Biochemist: Which surface of the target, a DUF2513 domain-containing protein, does this nanobody cover?

Target: MKLNYDCIRDILLTVESLDRIDSSVYLDDYKKYKLLEKYSNDEIQYHSIKLIQEEYVQGLKVSGSDITNAIFMEDLTWKGHELLNDIRSESVFKETKTKVINSIGTVSLSIFQQLAVDIAMKTLGLK

Starting nanobody: EVQLVESGGGLVQPGGSLTLSCAASGFTSSIVFTAWYRQAPGKKRELVAGIAKSGSIYYMDSVKGRFTISRDNAKNSVYLQMNSLRAEDTAVYYCAAHAYEGEYARRYWGQGTLVTVSS

Folding the sequences together gives this model.
């Protein structure tokens, strides 16, 4: 499945909204969250698994062989906070997506993040 | 007051069987995931088996085929049938439940029940 940067940002924002250290986002019920209700189950599962695997999100992923996972997202990692903060601005995020889509189509999250930082610095007049 | 109470632990010989029980009470919202974790001395707590609200069931690889998780919704209870027990299954077993408190699922723990597998 192709990376959906909107889905990634909306997941990170939803996890950031957790108000207690023992709370989690249970993904089987993801549609209860306003930012996530527009995505398909496959999109939510794919991107959440990626974010946990790449250590942007700390979560509990329970899998058996050939069986549907139970996924709980518990916190943003330091890496996840940095990514979210670099892509939080709607204007920066939209410009970053536009540049990626109009040129290469998709890039890694780390490259997407670096492009967002570059765009943000240009907006602040630091480049 | 939310409570999870485990029972059924004890001393058993290798190859033996035990049934662990966990009774949940005081939950005002639906429980979305119930699980058994275990913690051996000097090791991290690890997920052994779980059952989701949907009915999906999960086992860690080392217990698959030997352990069976089940749920009785009328009694608000979850069970772990442990067969063909091995020395490496020795641990404190914890019941856990994820239930909503407002918008988010929160994980609640029982106090644990000791399982010792020894000759």
């Amino acid at each position: 499945m192709k990376l959906n940067y909107d889905c990634i940002r909306d997941i990170l924002l939803t996890v950031e909204s957790l108000d207690r250290i023992d709370s989690s986002v249970y993904l089987d019920d993801y549609k209860k969250y306003k930012l996530l209700e527009k995505y398909s189950n496959d999109e939510i599962q794919y991107h959440s698994i990626k974010l946990i695997q790449e250590e942007y999100v700390q979560g509990l992923k329970v899998s058996g062989s050939d069986i549907t996972n139970a996924i709980f997202m518990e916190d943003l990692t330091w890496k996840g906070h940095e990514l979210l903060n670099d892509i939080r601005s709607e204007s920066v995020f939209k410009e970053t997506k536009t540049k990626v889509i109009n040129s290469i189509g998709t890039v890694s999250l780390s490259i997407f993040q670096q492009l967002a930082v570059d765009i943000a610095m240009k907006t602040l007049g630091l480049k | 007051e939310v409570q999870l109470v485990e029972s059924g632990g004890g001393l058993v010989q290798p190859g033996g069987s035990l049934t662990l029980s966990c009774a949940a009470s005081g939950f005002t919202s639906s429980i979305v995931f119930t699980a058994w974790y275990r913690q051996a001395p000097g090791k991290k707590r690890e997920l052994v088996a779980g059952i989701a609200k949907s009915g999906s069931i999960y086992y860690m690889d080392s217990v698959k085929g030997r352990f069976t998780i089940s749920r009785d919704n009328a009694k608000n209870s979850v069970y772990l049938q442990m067969n063909s027990l091995r020395a490496e299954d020795t641990a404190v077993y914890y019941c856990a439940a994820h239930a909503y408190e407002g918008e988010y699922a929160r994980r609640y723990w029982g106090q644990g029940t000791l399982v010792t597998v020894s000759s």

Structural biologist: It covers several strands, bearing target residues S24, Y26, V62, F72 and E74, and nearby loops with the charged R20, D22, D29 and K32. Numbering runs sequentially along each chain, without an antibody scheme. The structures and binding effects, however plausible, are computed rather than measured.

Biochemist: What does Y100F do in the nanobody's CDR3?

Structural biologist: Predicted affinity decreases. Y100 hydrogen-bonds to target D29 and rests against D29 and K32. The variant cannot be placed reliably, but phenylalanine lacks only the hydroxyl, suggesting that this polar group matters.

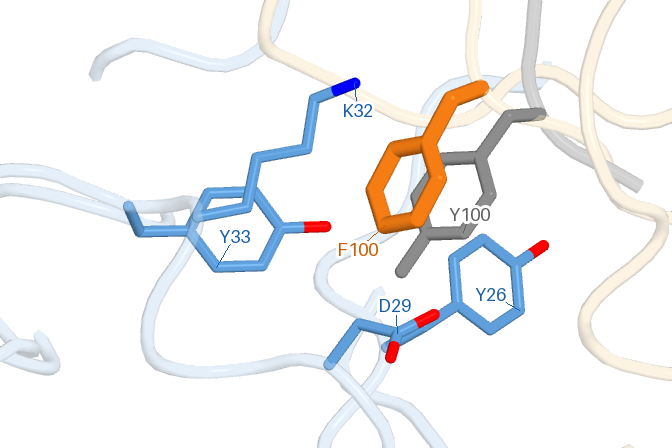
Y100F near target D29 and K32, with the old side chain gray, the new one orange and target residues blue. These views use one predicted model apiece and draw its polar contacts as dashes; only those that persist from model to model count as bonds in the text.

Biochemist: And Y100K/R106L, both in CDR3?

Structural biologist: This pair also decreases predicted affinity. It removes the tyrosine along with R106, which forms a salt bridge to target D22. With no dependable pose and two replacements, neither can be singled out.

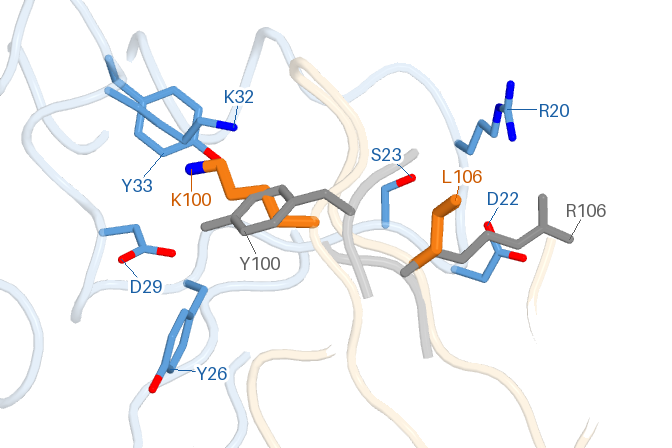
Y100K/R106L laid onto the earlier pose, near target R20, D22, D29 and K32.

Biochemist: What about V32T/Y104D, spanning CDR1 and CDR3?

Structural biologist: Again there is a decrease in predicted affinity. Binder V32 lies against target Y26 and F72, while Y104 hydrogen-bonds to target S17 and contacts L18, V25 and Y33. The new contacts are uncertain, but more polar side chains may suit these largely hydrophobic patches poorly.

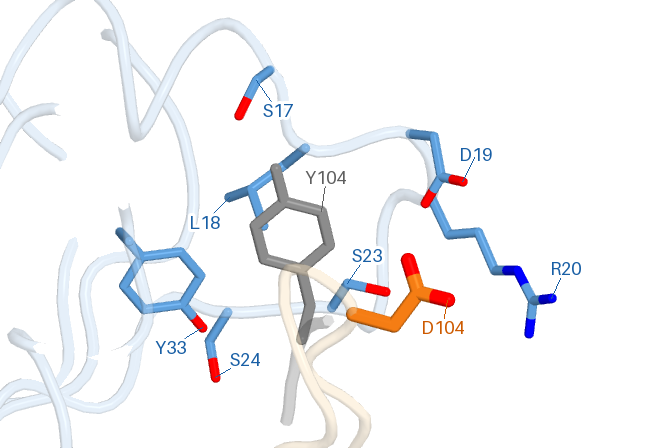
Y104D laid onto the earlier pose, near target S17, L18 and Y33.

Biochemist: How does Y104R fare alone?

Structural biologist: Predicted affinity decreases, so the starting design remains the current lead. No trustworthy pose emerges, though I infer that a charge is unwelcome where the ring meets target L18 and V25.

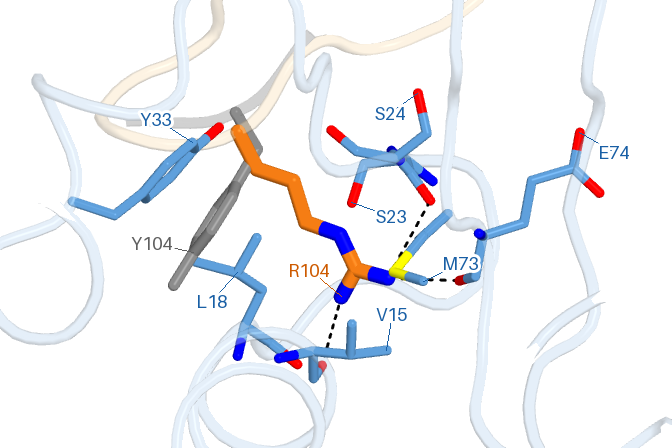
Y104R near target L18, S24 and Y33.

Biochemist: What happens with A52F in CDR2?

Structural biologist: Predicted affinity increases, and this variant becomes the current lead. Alanine makes no consistent contact, whereas phenylalanine reaches target V62, I67, A70 and F72. The ring probably buries hydrophobic surface that a methyl group leaves uncovered.

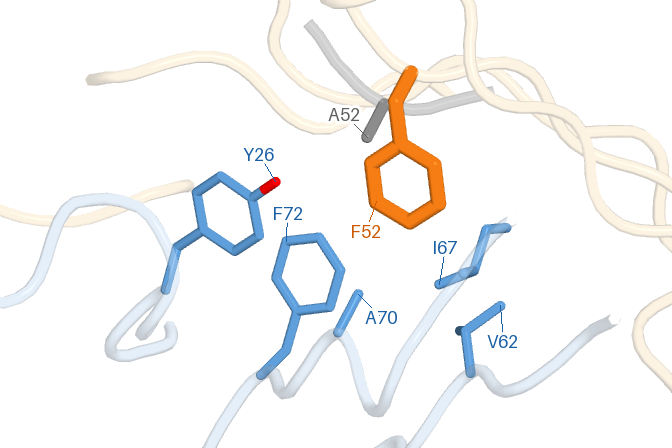
A52F among target V62, I67, A70 and F72.

Biochemist: And adding A105V in CDR3?

Structural biologist: That increases predicted affinity and is carried forward. Valine preserves the backbone hydrogen bonds with target S24 and the contact with F72, and adds Y26. Its extra methyl groups plausibly fit these aromatics more snugly. Elsewhere, binder V32 picks up contact with F72, while Y104 loses contact with S24.

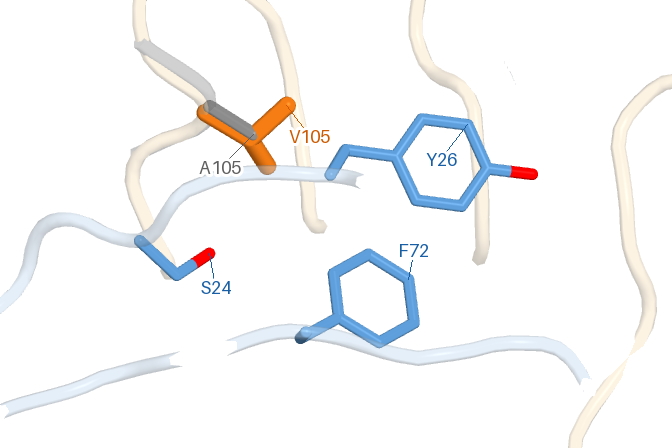
A105V beside target S24, Y26 and F72.

Biochemist: What about I57L/Y100L, in CDR2 and CDR3?

Structural biologist: Predicted affinity decreases sharply. Either residue at position 57 only grazes the target. L100 gives up tyrosine's hydrogen bond and packing with target D29 and merely brushes K32. Binder V32 also loses target F72, and binder E101 loses its salt bridge to R20.

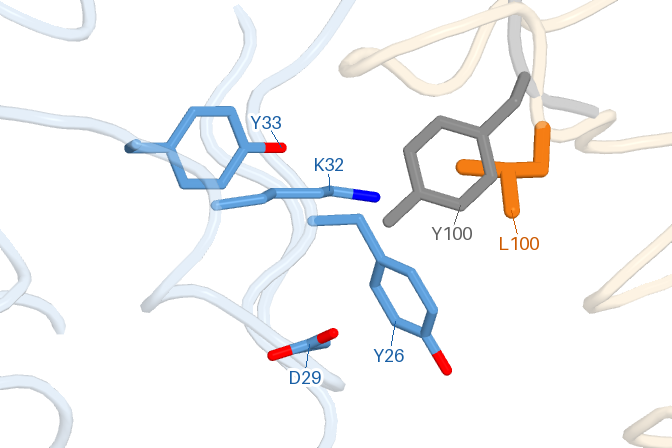
Y100L near target D29 and K32.

Biochemist: And I57F by itself?

Structural biologist: Predicted affinity is essentially unchanged, so the current lead stays. Isoleucine skims target D66 and I67, and phenylalanine skims G64 and S65, as expected of a position at the rim.

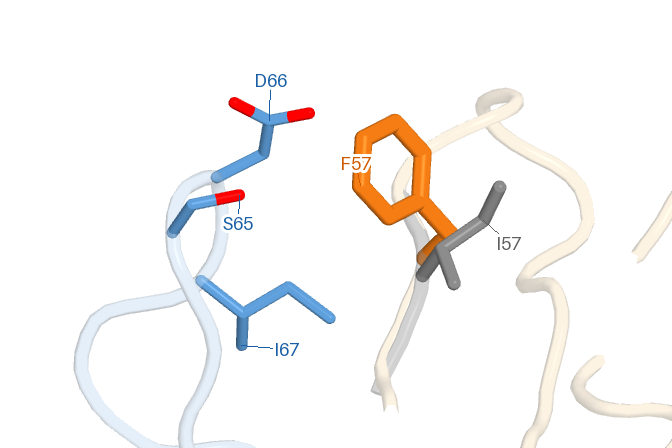
I57F beside target S65, D66 and I67.

Biochemist: How about I57L/Y100R?

Structural biologist: Predicted affinity holds about level, and the pair is not kept. L57 remains peripheral, while R100 lies against target D29 and K32 and forms a salt bridge with D29. Binder E101 again loses its bridge to R20. This variant differs from I57L/Y100L only at position 100, so arginine outperforms leucine there, probably by giving D29 a polar partner.

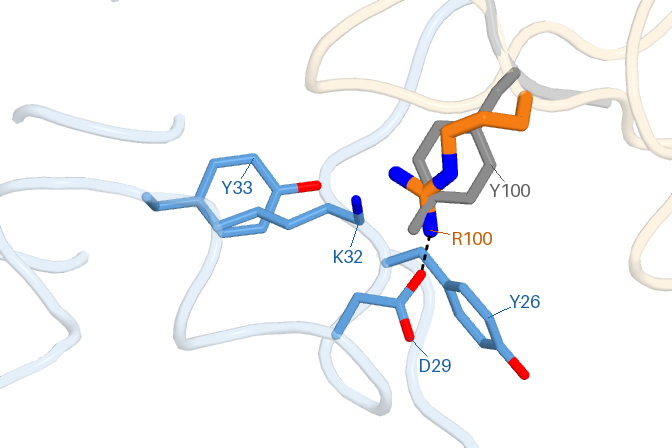
Y100R near target D29 and K32.

Biochemist: What does R106Y do?

Structural biologist: It brings a large decrease in predicted affinity. Arginine bridges to target D22, although it sits near the like-charged R20. Tyrosine hydrogen-bonds to target D19 and contacts R20 and S23, while binder F52 and Y100 gain contact with Y26. Apparently none of this compensates for losing D22.

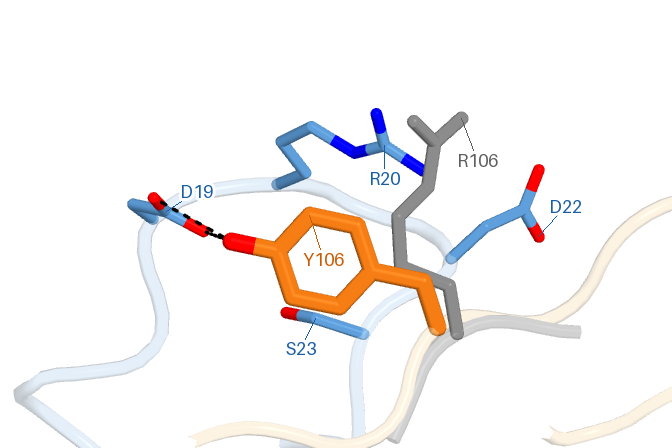
R106Y among target D19, R20, D22 and S23.

Biochemist: And F52P/R106S?

Structural biologist: Predicted affinity decreases. Proline abandons the hydrophobic patch under F52 and hardly reaches target N69. Serine loses the salt bridge, only brushing target D22 and S23, and binder V105 drops one hydrogen bond to S24. Either replacement could be responsible.

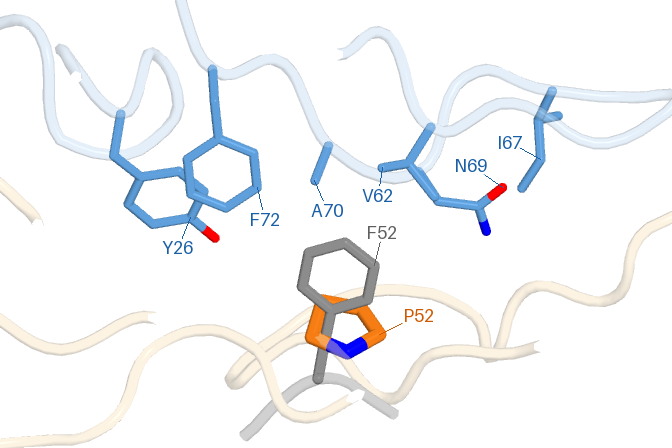
F52P near target V62, I67, N69, A70 and F72.

Biochemist: What comes of V32I in CDR1?

Structural biologist: There is no appreciable change in predicted affinity, and valine stays. Isoleucine keeps target Y26 but loses F72. Binder R107 gains a salt bridge to D22 as V105 loses a hydrogen bond to S24, so the changes may offset one another.

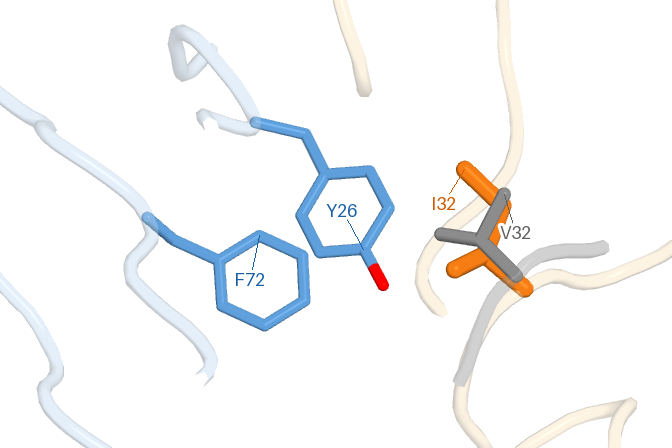
V32I beside target Y26 and F72.

Biochemist: What about E103I/Y104P in CDR3?

Structural biologist: Predicted affinity increases, and both replacements enter the current lead. Position 103 trades a backbone hydrogen bond to target Y33 for packing against K32 and Y33. Proline retains L18 but gives up tyrosine's contacts with S17, V25 and Y33. Binder R107 gains a salt bridge to D22, while V32 loses target F72 and Y100 loses target K32. Isoleucine's nonpolar surface may help, and proline may stiffen the loop, but their contributions cannot be separated.

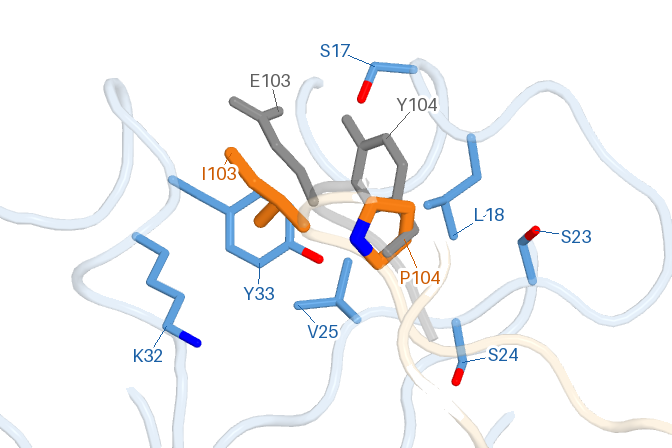
E103I/Y104P near target L18, K32 and Y33.

Biochemist: How does F33V fare in CDR1?

Structural biologist: It decreases predicted affinity steeply. Binder F33 covers target V62 and F72. The variant's pose is unresolved, but valine is probably too short to span them.

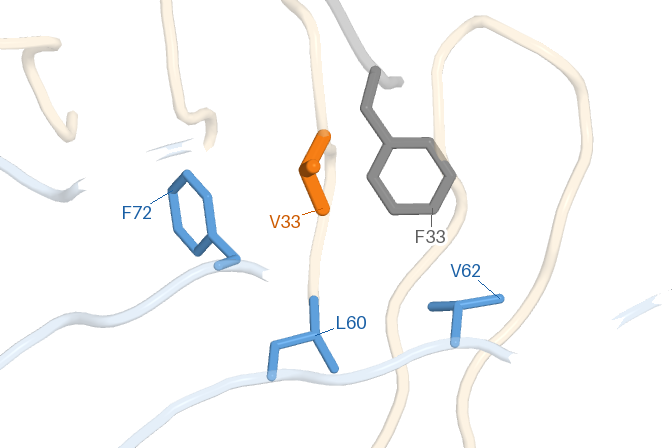
F33V near target L60, V62 and F72.

Biochemist: And S56N/V105I, in CDR2 and CDR3?

Structural biologist: Here predicted affinity decreases greatly. S56 touches target I67; asparagine keeps that and adds contact with D66, including a hydrogen bond to its backbone. I105 still meets target Y26 and F72 but loses one hydrogen bond to S24. Binder Y100 and P104 also lose their packing against D29 and L18, respectively. The bulkier isoleucine might displace CDR3, though neither replacement is tested alone.

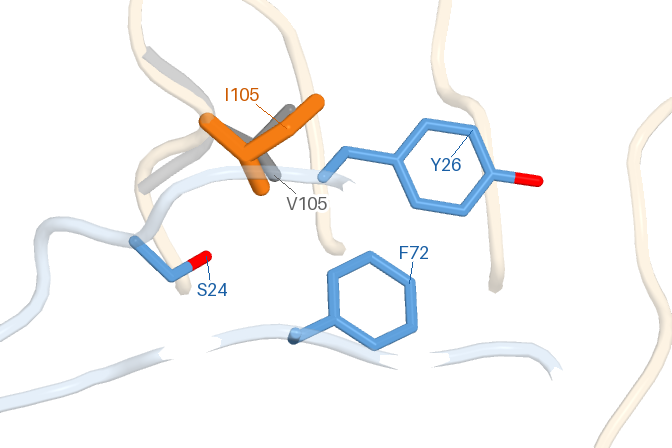
V105I beside target S24, Y26 and F72.

Biochemist: What does R107K do in CDR3?

Structural biologist: It leaves predicted affinity about the same, and arginine is retained. Lysine keeps the backbone hydrogen bond with target D22 and the salt bridge to E74, but not the bridge to D22. Binder V32 regains F72, and V105 exchanges one S24 hydrogen bond for packing. Either positive side chain seems adequate.

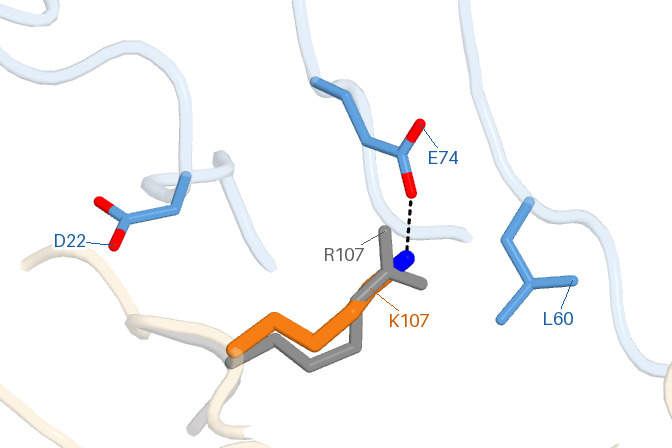
R107K near target D22, L60 and E74.

Biochemist: Which design is best overall?

Structural biologist: The one carrying A52F/E103I/Y104P/A105V. Its predicted affinity is far above that of the starting design, and its interface is modelled with confidence.

Final nanobody: EVQLVESGGGLVQPGGSLTLSCAASGFTSSIVFTAWYRQAPGKKRELVAGIFKSGSIYYMDSVKGRFTISRDNAKNSVYLQMNSLRAEDTAVYYCAAHAYEGIPVRRYWGQGTLVTVSS

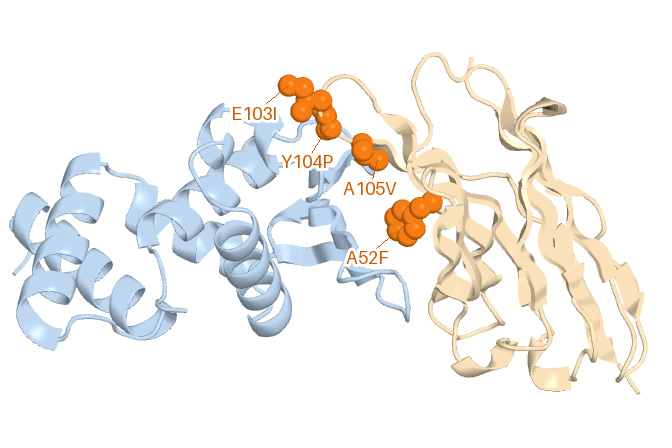
The whole final complex, target pale blue and binder pale orange, with side chains that differ from the start as orange spheres.

Biochemist: So what does this target want from a binder?

Structural biologist: The predictions favor hydrophobic cover over target Y26, V62 and F72, supplied by aromatic rings at binder positions 33 and 52 and aliphatic side chains at 32 and 105. Valine suits 105, whose backbone pairs with target S24. Isoleucine at 103 and proline at 104 are favored together, against target K32, Y33 and L18.

The target's acidic residues call for polar partners: tyrosine or arginine at binder position 100 for D29, arginine at 106 for D22, and arginine or lysine at 107 for E74. Position 57 appears tolerant.

The predictions argue against shrinking binder F33, making 100 purely hydrophobic, putting a charge at 104, removing the positive charge at 106, or combining S56N with V105I.